The target was the ribonuclease P protein component from Oceanospirillaceae.

Target sequence: MSGYSYPKQLRLLTGRDYNQVFSHSQFKVSGPLGVFIATPNSLSHPRLGFVIAKKKVKLAVDRNRIKRVMRDNYRLNQHKLPSVDIVFIARPGLGTKENLAITKFCNYAWHKLSEQHKKALKSDKHD

Starting nanobody, numbered sequentially along the chain: QVQLVESGGGLVQAGGSLRLSCAASGNTDDVDLHGWYRQTPGSQRELVATIIEDDSDEAGNTNYVDSVKGRFTISGDNAKNTVYLQMSSLKPEDTAVYYCNLVGIDLLDLEALAYWGQGTQVTVSS

Co-folded model of the target and the binder:
Amino acid sequence: MSGYSYPKQLRLLTGRDYNQVFSHSQFKVSGPLGVFIATPNSLSHPRLGFVIAKKKVKLAVDRNRIKRVMRDNYRLNQHKLPSVDIVFIARPGLGTKENLAITKFCNYAWHKLSEQHKKALKSDKHD
Amino acid sequence: QVQLVESGGGLVQAGGSLRLSCAASGNTDDVDLHGWYRQTPGSQRELVATIIEDDSDEAGNTNYVDSVKGRFTISGDNAKNTVYLQMSSLKPEDTAVYYCNLVGIDLLDLEALAYWGQGTQVTVSS
């Protein structure tokens, strides 16, 4: 049974995992706050990683706040996600956004990623 | 339109040290994962180390292939758009052309981006 914690096994742990997602992403959700990209993994659960560069969000306090808000939302909603590795990539301006805007975008993204994954499974069965 | 220039390679005796640099120029807004790869003649490029361009408080921000763990350190200087590979306790097996690499995603069309340098030779004599 998946918990709502954000333990080590739910995190992307290696640059190889990030590279796989960047180079072979199958699922993408874009919005004004940022982009989620994802690729299927061989685990029994999703994983989430962040790329919130200093060039996109200048202040460390904002980068840490955004990660905390997104981790909390992910923890509560991970059961809705398929087994995909997900990377969030910040757009400029994210640092000024309120927590509610961030959680609304996360909720939208989880739904869209799940839709895209379901569509990909149906396409693979015909191929 | 990203251009990568590696430097710092050369000839060194076993047990020695080198510091490789990878300077990026151009618009790097959409690239976030830096890597060092190496290649010997007749082989495919192999991953050596990666670093993610963010201030993650997670231990996974850097990663290394097992054969270099404890000997090589990857680091970045965002102000200079430069990534470094500090290599110590070098072995003849580390002899290769070292390439730096940047990957990301184009935030307009969501296409994968990958850029490679031209490589810098590292030769470790026994």

All structures and changes in binding described here were predicted by computation, and none was measured.

## Variant D29W/L33S/D54F

The combination of D29W and L33S in CDR1 with D54F in CDR2 was predicted to impair binding severely. Binder D29 had hydrogen-bonded through its backbone to target K56, L33 had rested against target Y18 and F22, and D54 had lacked a stable partner. The variant could not be placed reliably, although losing leucine's hydrophobic contact was a plausible cause.

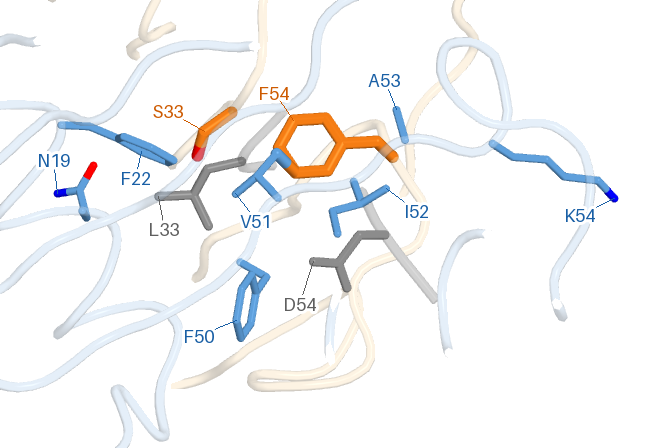
D54F and L33S near target N19, F22 and F50–K54, with old side chains gray, new ones orange and target residues blue. In every panel, a dashed line is a polar contact in that particular model; the text follows the consensus of the predictions, so the two can differ.

## Variant E53P

With E53P in CDR2, predicted affinity was lower. The glutamate's salt bridge to target K55 disappeared, and proline made no lasting contact. Binder D54 newly met target A53, apparently too little to offset the lost charge or a stiffer backbone.

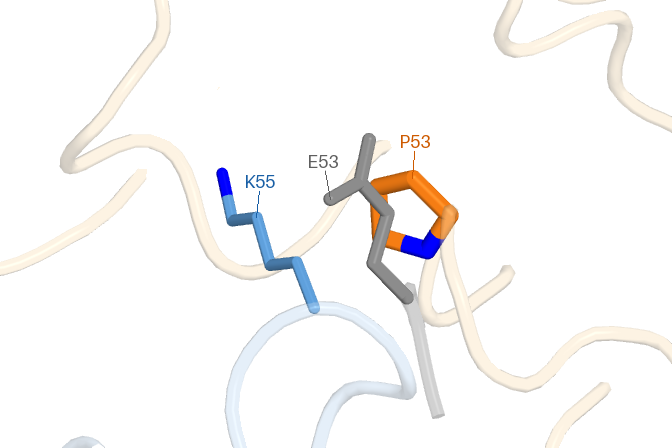
E53P with target K55.

## Variant D29S

D29S in CDR1 was predicted to be tolerated. The backbone hydrogen bond to target K56 gave way to a glancing contact with K55 and K56, suggesting that little depended on this aspartate. The starting design remained the current lead.

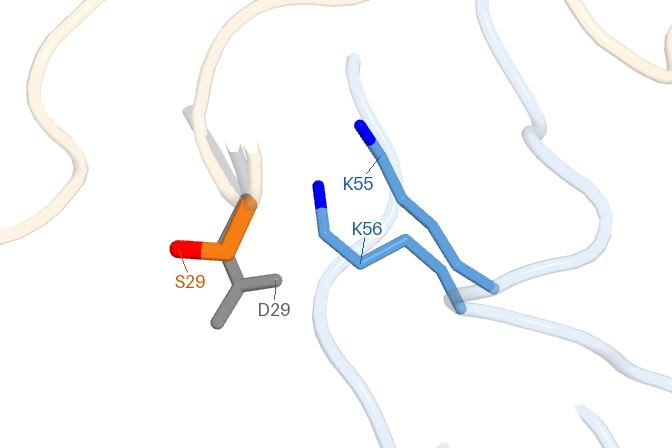
D29S with target K55 and K56.

## Variant E58Q

The CDR2 edit E58Q left predicted affinity essentially unchanged. Neutral glutamine gave up the salt bridge to target R71 and found no replacement. That ion pair presumably contributed little, as is common when water competes for both charges.

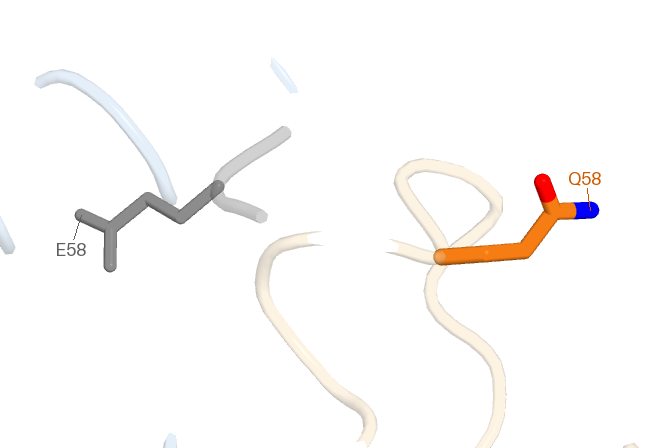
E58Q, with the old binder overlaid on the new pose and no target residue near enough to draw.

## Variant D29E/L33R/L110N

D29E and L33R in CDR1, together with L110N in CDR3, were predicted to be highly damaging. No dependable pose emerged. Both leucines had supplied nonpolar contacts, L33 to target Y18 and F22 and L110 to target K28, S30 and V35. Polar replacements probably suited these sites poorly, but their effects were not separated.

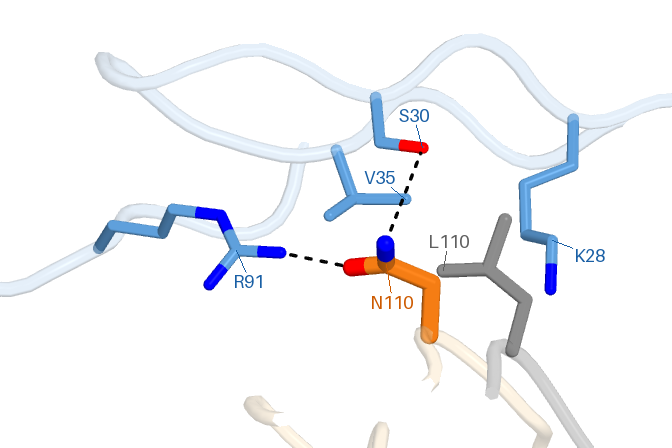
L110N with target K28, S30, V35 and R91.

## Variant D29E/I52A/E58Q

A variant carrying D29E in CDR1 and I52A and E58Q in CDR2 was predicted to bind far more weakly. E29 kept the backbone bond to target K56, but A52 no longer reached target Y18 and V51. The salt bridge to target R71 also went, as did binder V31's backbone bond to target K55. Since E58Q alone had been tolerated, shortening the isoleucine was the likeliest explanation, though unproven.

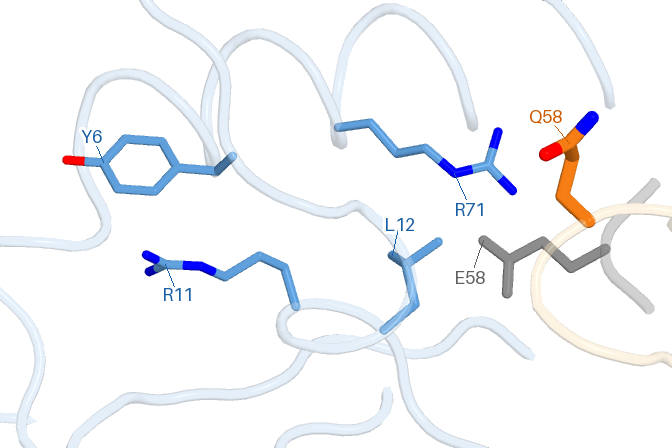
E58Q with target Y6, R11, L12 and R71.

## Variant V31D/E58K/L110N

Predicted affinity was much lower with V31D in CDR1, E58K in CDR2 and L110N in CDR3. The binding mode became uncertain. E58K put a positive charge where target R71 had paired with a negative one, L110N removed a hydrophobic side chain, and V31D altered a residue bonded through its backbone to target K55. Any could have contributed.

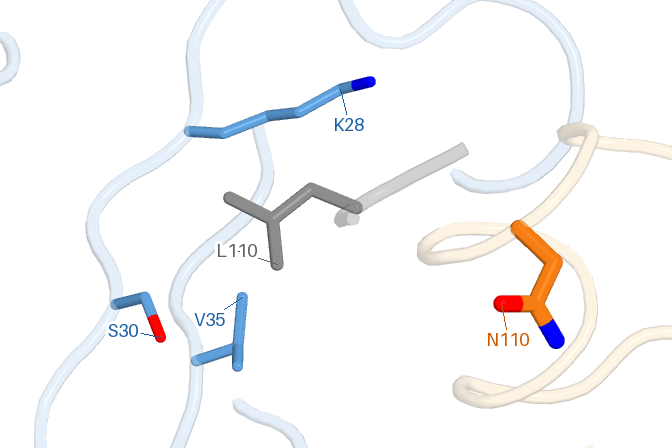
L110N with target K28, S30 and V35, the variant overlaid on the earlier design's pose.

## Variant D55Q

D55Q in CDR2 was predicted to improve binding. The aspartate had formed a salt bridge with target R63, whereas glutamine lay against target V51 and I52 and hydrogen-bonded to the latter's backbone. Binder D54 also gained contact with target A53. A longer side chain able to donate hydrogen bonds appeared to suit this stretch of backbone, and the variant became the current lead.

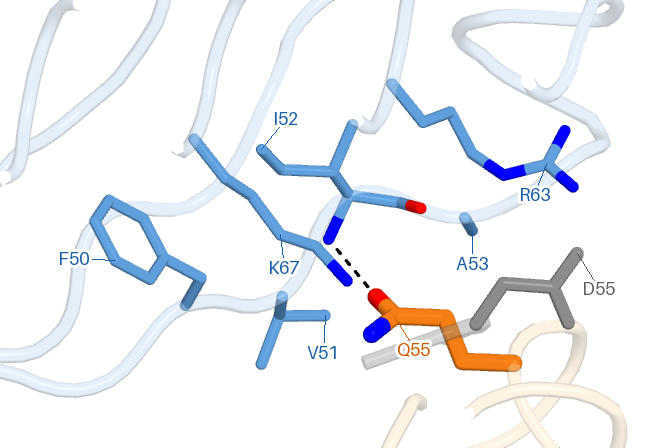
D55Q with target F50–A53, R63 and K67.

## Variant V103G

The CDR3 edit V103G was predicted to be very damaging. Valine had leaned against target F22, and with glycine no convincing complex formed. Removing the side chain probably uncovered the aromatic ring and may also have loosened the loop.

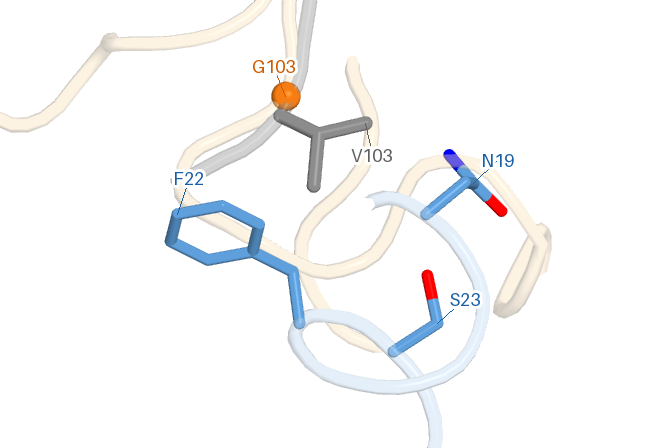
V103G with target N19, F22 and S23, the variant overlaid on the earlier design's pose.

## Variant L110H

With L110H in CDR3, the binder was predicted to bind much more weakly. Histidine preserved the backbone bond to target K28 and the contacts with K28 and V35, and it hydrogen-bonded to target S30. Elsewhere, despite gains that included a salt bridge from binder D32 to target K56, binder L33 lost target N19 and F22, and binder I52 lost target Y18. The polar ring may have shifted the binder away from the aromatic patch.

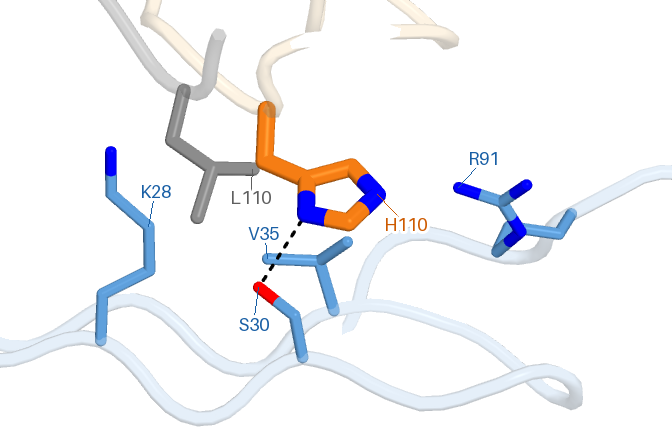
L110H with target K28, S30, V35 and R91.

## Variant D32E/Q55N/G104A

Together, D32E in CDR1, Q55N in CDR2 and G104A in CDR3 were predicted to impair binding greatly. Binder D32 had contacted target V51, Q55 had reached the backbone of target I52, and G104 had grazed target F22. Each edit changed size by only one carbon, yet no reliable pose remained. This hinted at a close fit without identifying the sensitive position.

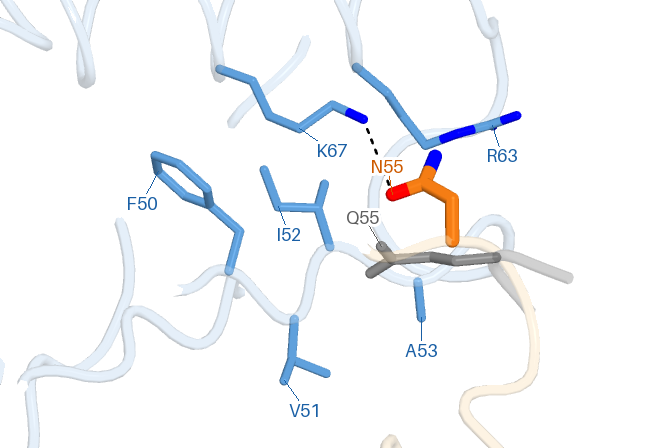
Q55N with target F50–A53, R63 and K67.

## Variant S56D

S56D in CDR2 gave a higher predicted affinity. Serine had made no persistent contact, while aspartate settled against target R63 and formed salt bridges with both R63 and K67. Binder D54 also gained hydrogen bonds to the backbone of target K54 and K55. The added charge seemed to anchor the loop against this basic helix, and the edit joined D55Q in the current lead.

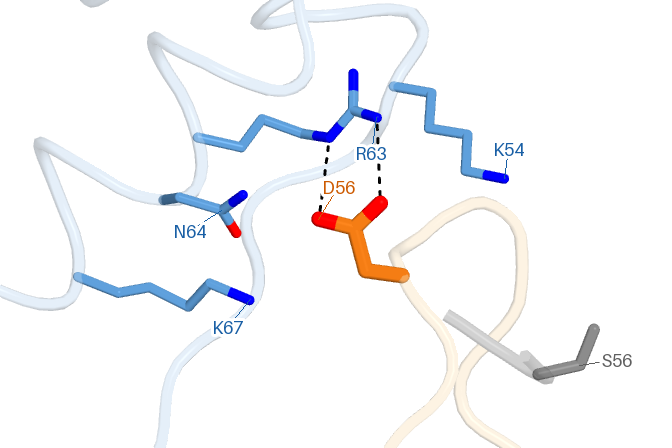
S56D with target K54, R63, N64 and K67, the old binder overlaid on the new pose.

## Variant V103K/I105V/A114D

The CDR3 edits V103K, I105V and A114D were jointly predicted to be advantageous. K103 maintained contact with target F22, presumably through its aliphatic stem, and added a hydrogen bond to target N19. V105 retained isoleucine's contacts with target F22, I37 and I89, while position 114 stayed unengaged. Binder D29 gained a backbone bond to target K55, and D30 a salt bridge to target K56. No edit could be credited alone, and all three entered the current lead.

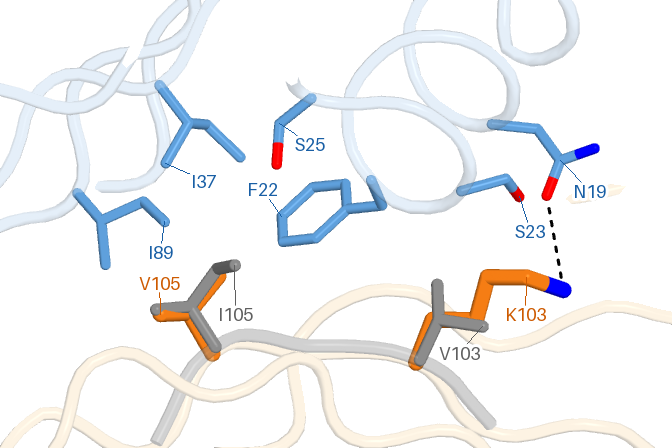
I105V and V103K with target N19, F22, I37 and I89.

## Variant D29A/L33D/I52Y

Combining D29A and L33D in CDR1 with I52Y in CDR2 lowered predicted affinity sharply. The complex could not be modelled with confidence. Aspartate brought a charge to the site facing target Y18, N19 and F22, and tyrosine added bulk beside target Y18 and V51. Either seemed more disruptive than changing D29, whose bonds were made through its backbone.

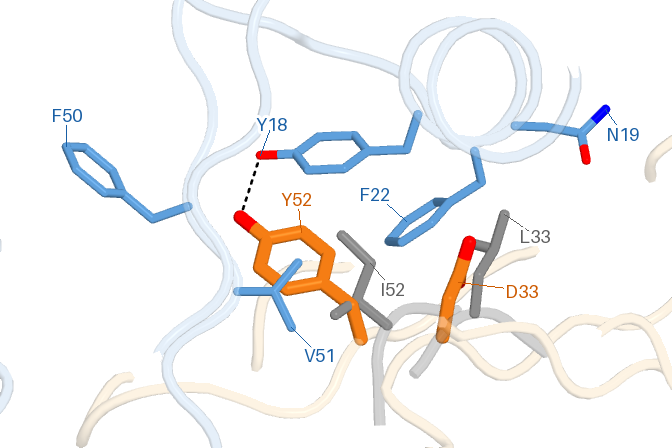
I52Y and L33D with target Y18, N19, F22, F50 and V51.

## Variant D54M

D54M in CDR2 was predicted to impair binding. The aspartate had by now nestled against target A53 and K54 and hydrogen-bonded to the backbone of K54 and K55. Methionine kept none of this, and binder D56 lost its close packing with target R63. A short hydrogen-bond acceptor appeared better suited to this target loop.

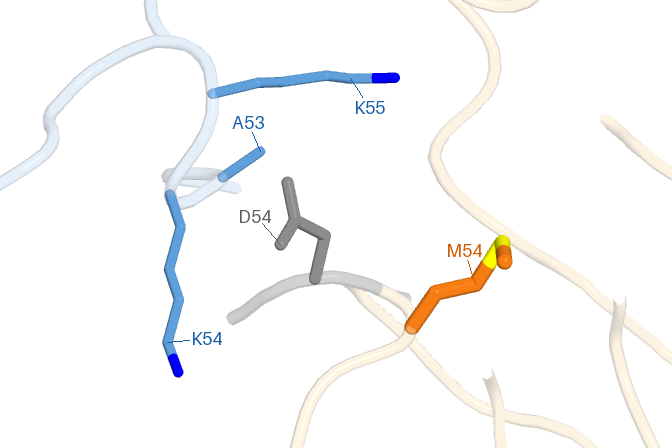
D54M with target A53, K54 and K55.

## Variant A112N

A112N in CDR3 made no appreciable difference to predicted affinity. Alanine had only brushed target F22 and K28, whereas asparagine hydrogen-bonded to target S25 and K28. Binder V105 lost contact with target F22, perhaps cancelling the gain, and the edit was not retained.

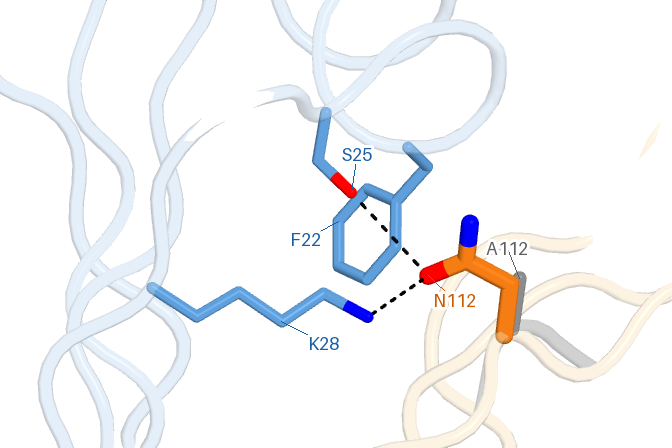
A112N with target F22, S25 and K28.

## Variant D32R/I52Q/D54M

The variant with D32R in CDR1 and I52Q and D54M in CDR2 was predicted to bind far more weakly. R32 touched target F22 and V51 but brought a like charge near target K56. Q52 kept target Y18 while losing V51, and M54 made only faint contacts. Binder T28, Q55 and E58 also lost polar interactions. D54M alone had done less harm, so the other edits probably added to the damage.

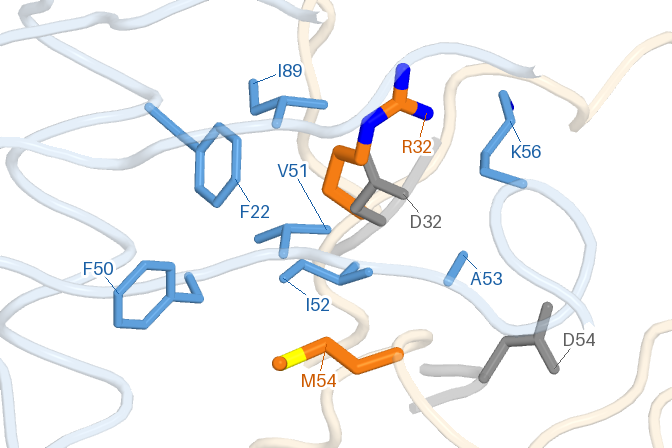
D54M and D32R with target F22, F50–A53, K56 and I89.

## Variant A59Q

A59Q in CDR2 was predicted to be neutral for binding. Neither alanine nor glutamine engaged the target consistently, and the current lead stood.

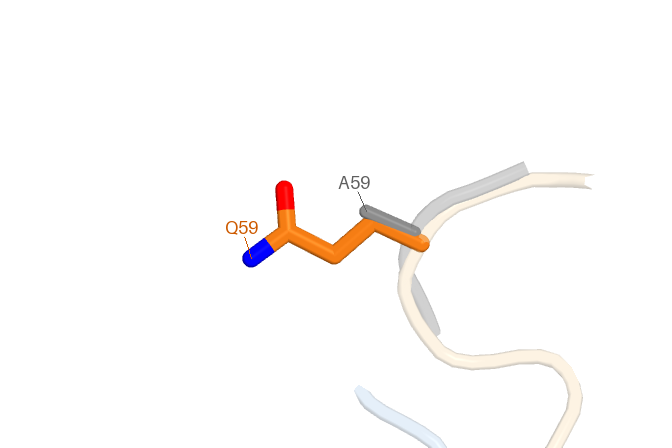
A59Q, with no target residue near enough to draw.

## The resulting design

The best design carried D55Q, S56D, V103K, I105V and A114D. It was predicted to bind far more tightly than the starting nanobody, with a confidently modelled interface.

Final sequence: QVQLVESGGGLVQAGGSLRLSCAASGNTDDVDLHGWYRQTPGSQRELVATIIEDQDDEAGNTNYVDSVKGRFTISGDNAKNTVYLQMSSLKPEDTAVYYCNLKGVDLLDLEALDYWGQGTQVTVSS

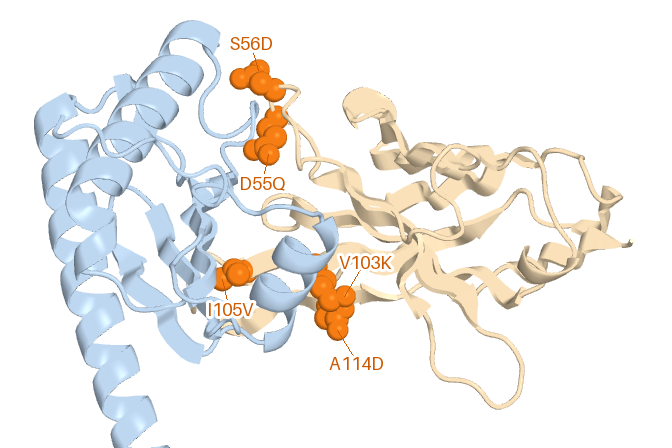
The whole final complex, with the target pale blue, the binder pale orange and side chains differing from the start as orange spheres.

The predictions favored nonpolar cover for target Y18, F22, V35, I37, V51 and I89. This came from binder L33, I52, V105 and L110, and from a position 103 side chain able to reach target F22. Around it, they favored acidic residues facing the target's basic groups, above all D56 opposite R63 and K67, with D30 opposite K56. The target backbone from F50 to K55 was best met by hydrogen-bonding side chains, aspartate at binder position 54 and glutamine at 55.

The predictions disfavored glycine at binder position 103, histidine at 110, methionine at 54 and proline at 53. Combined edits also argued, less directly, against polar residues at 33, replacing I52, and positive charges near target K56 or R71. Positions 29, 58, 59 and 112 each tolerated a conservative or small polar replacement, so neither losing a salt bridge nor adding a hydrogen bond necessarily changed predicted affinity.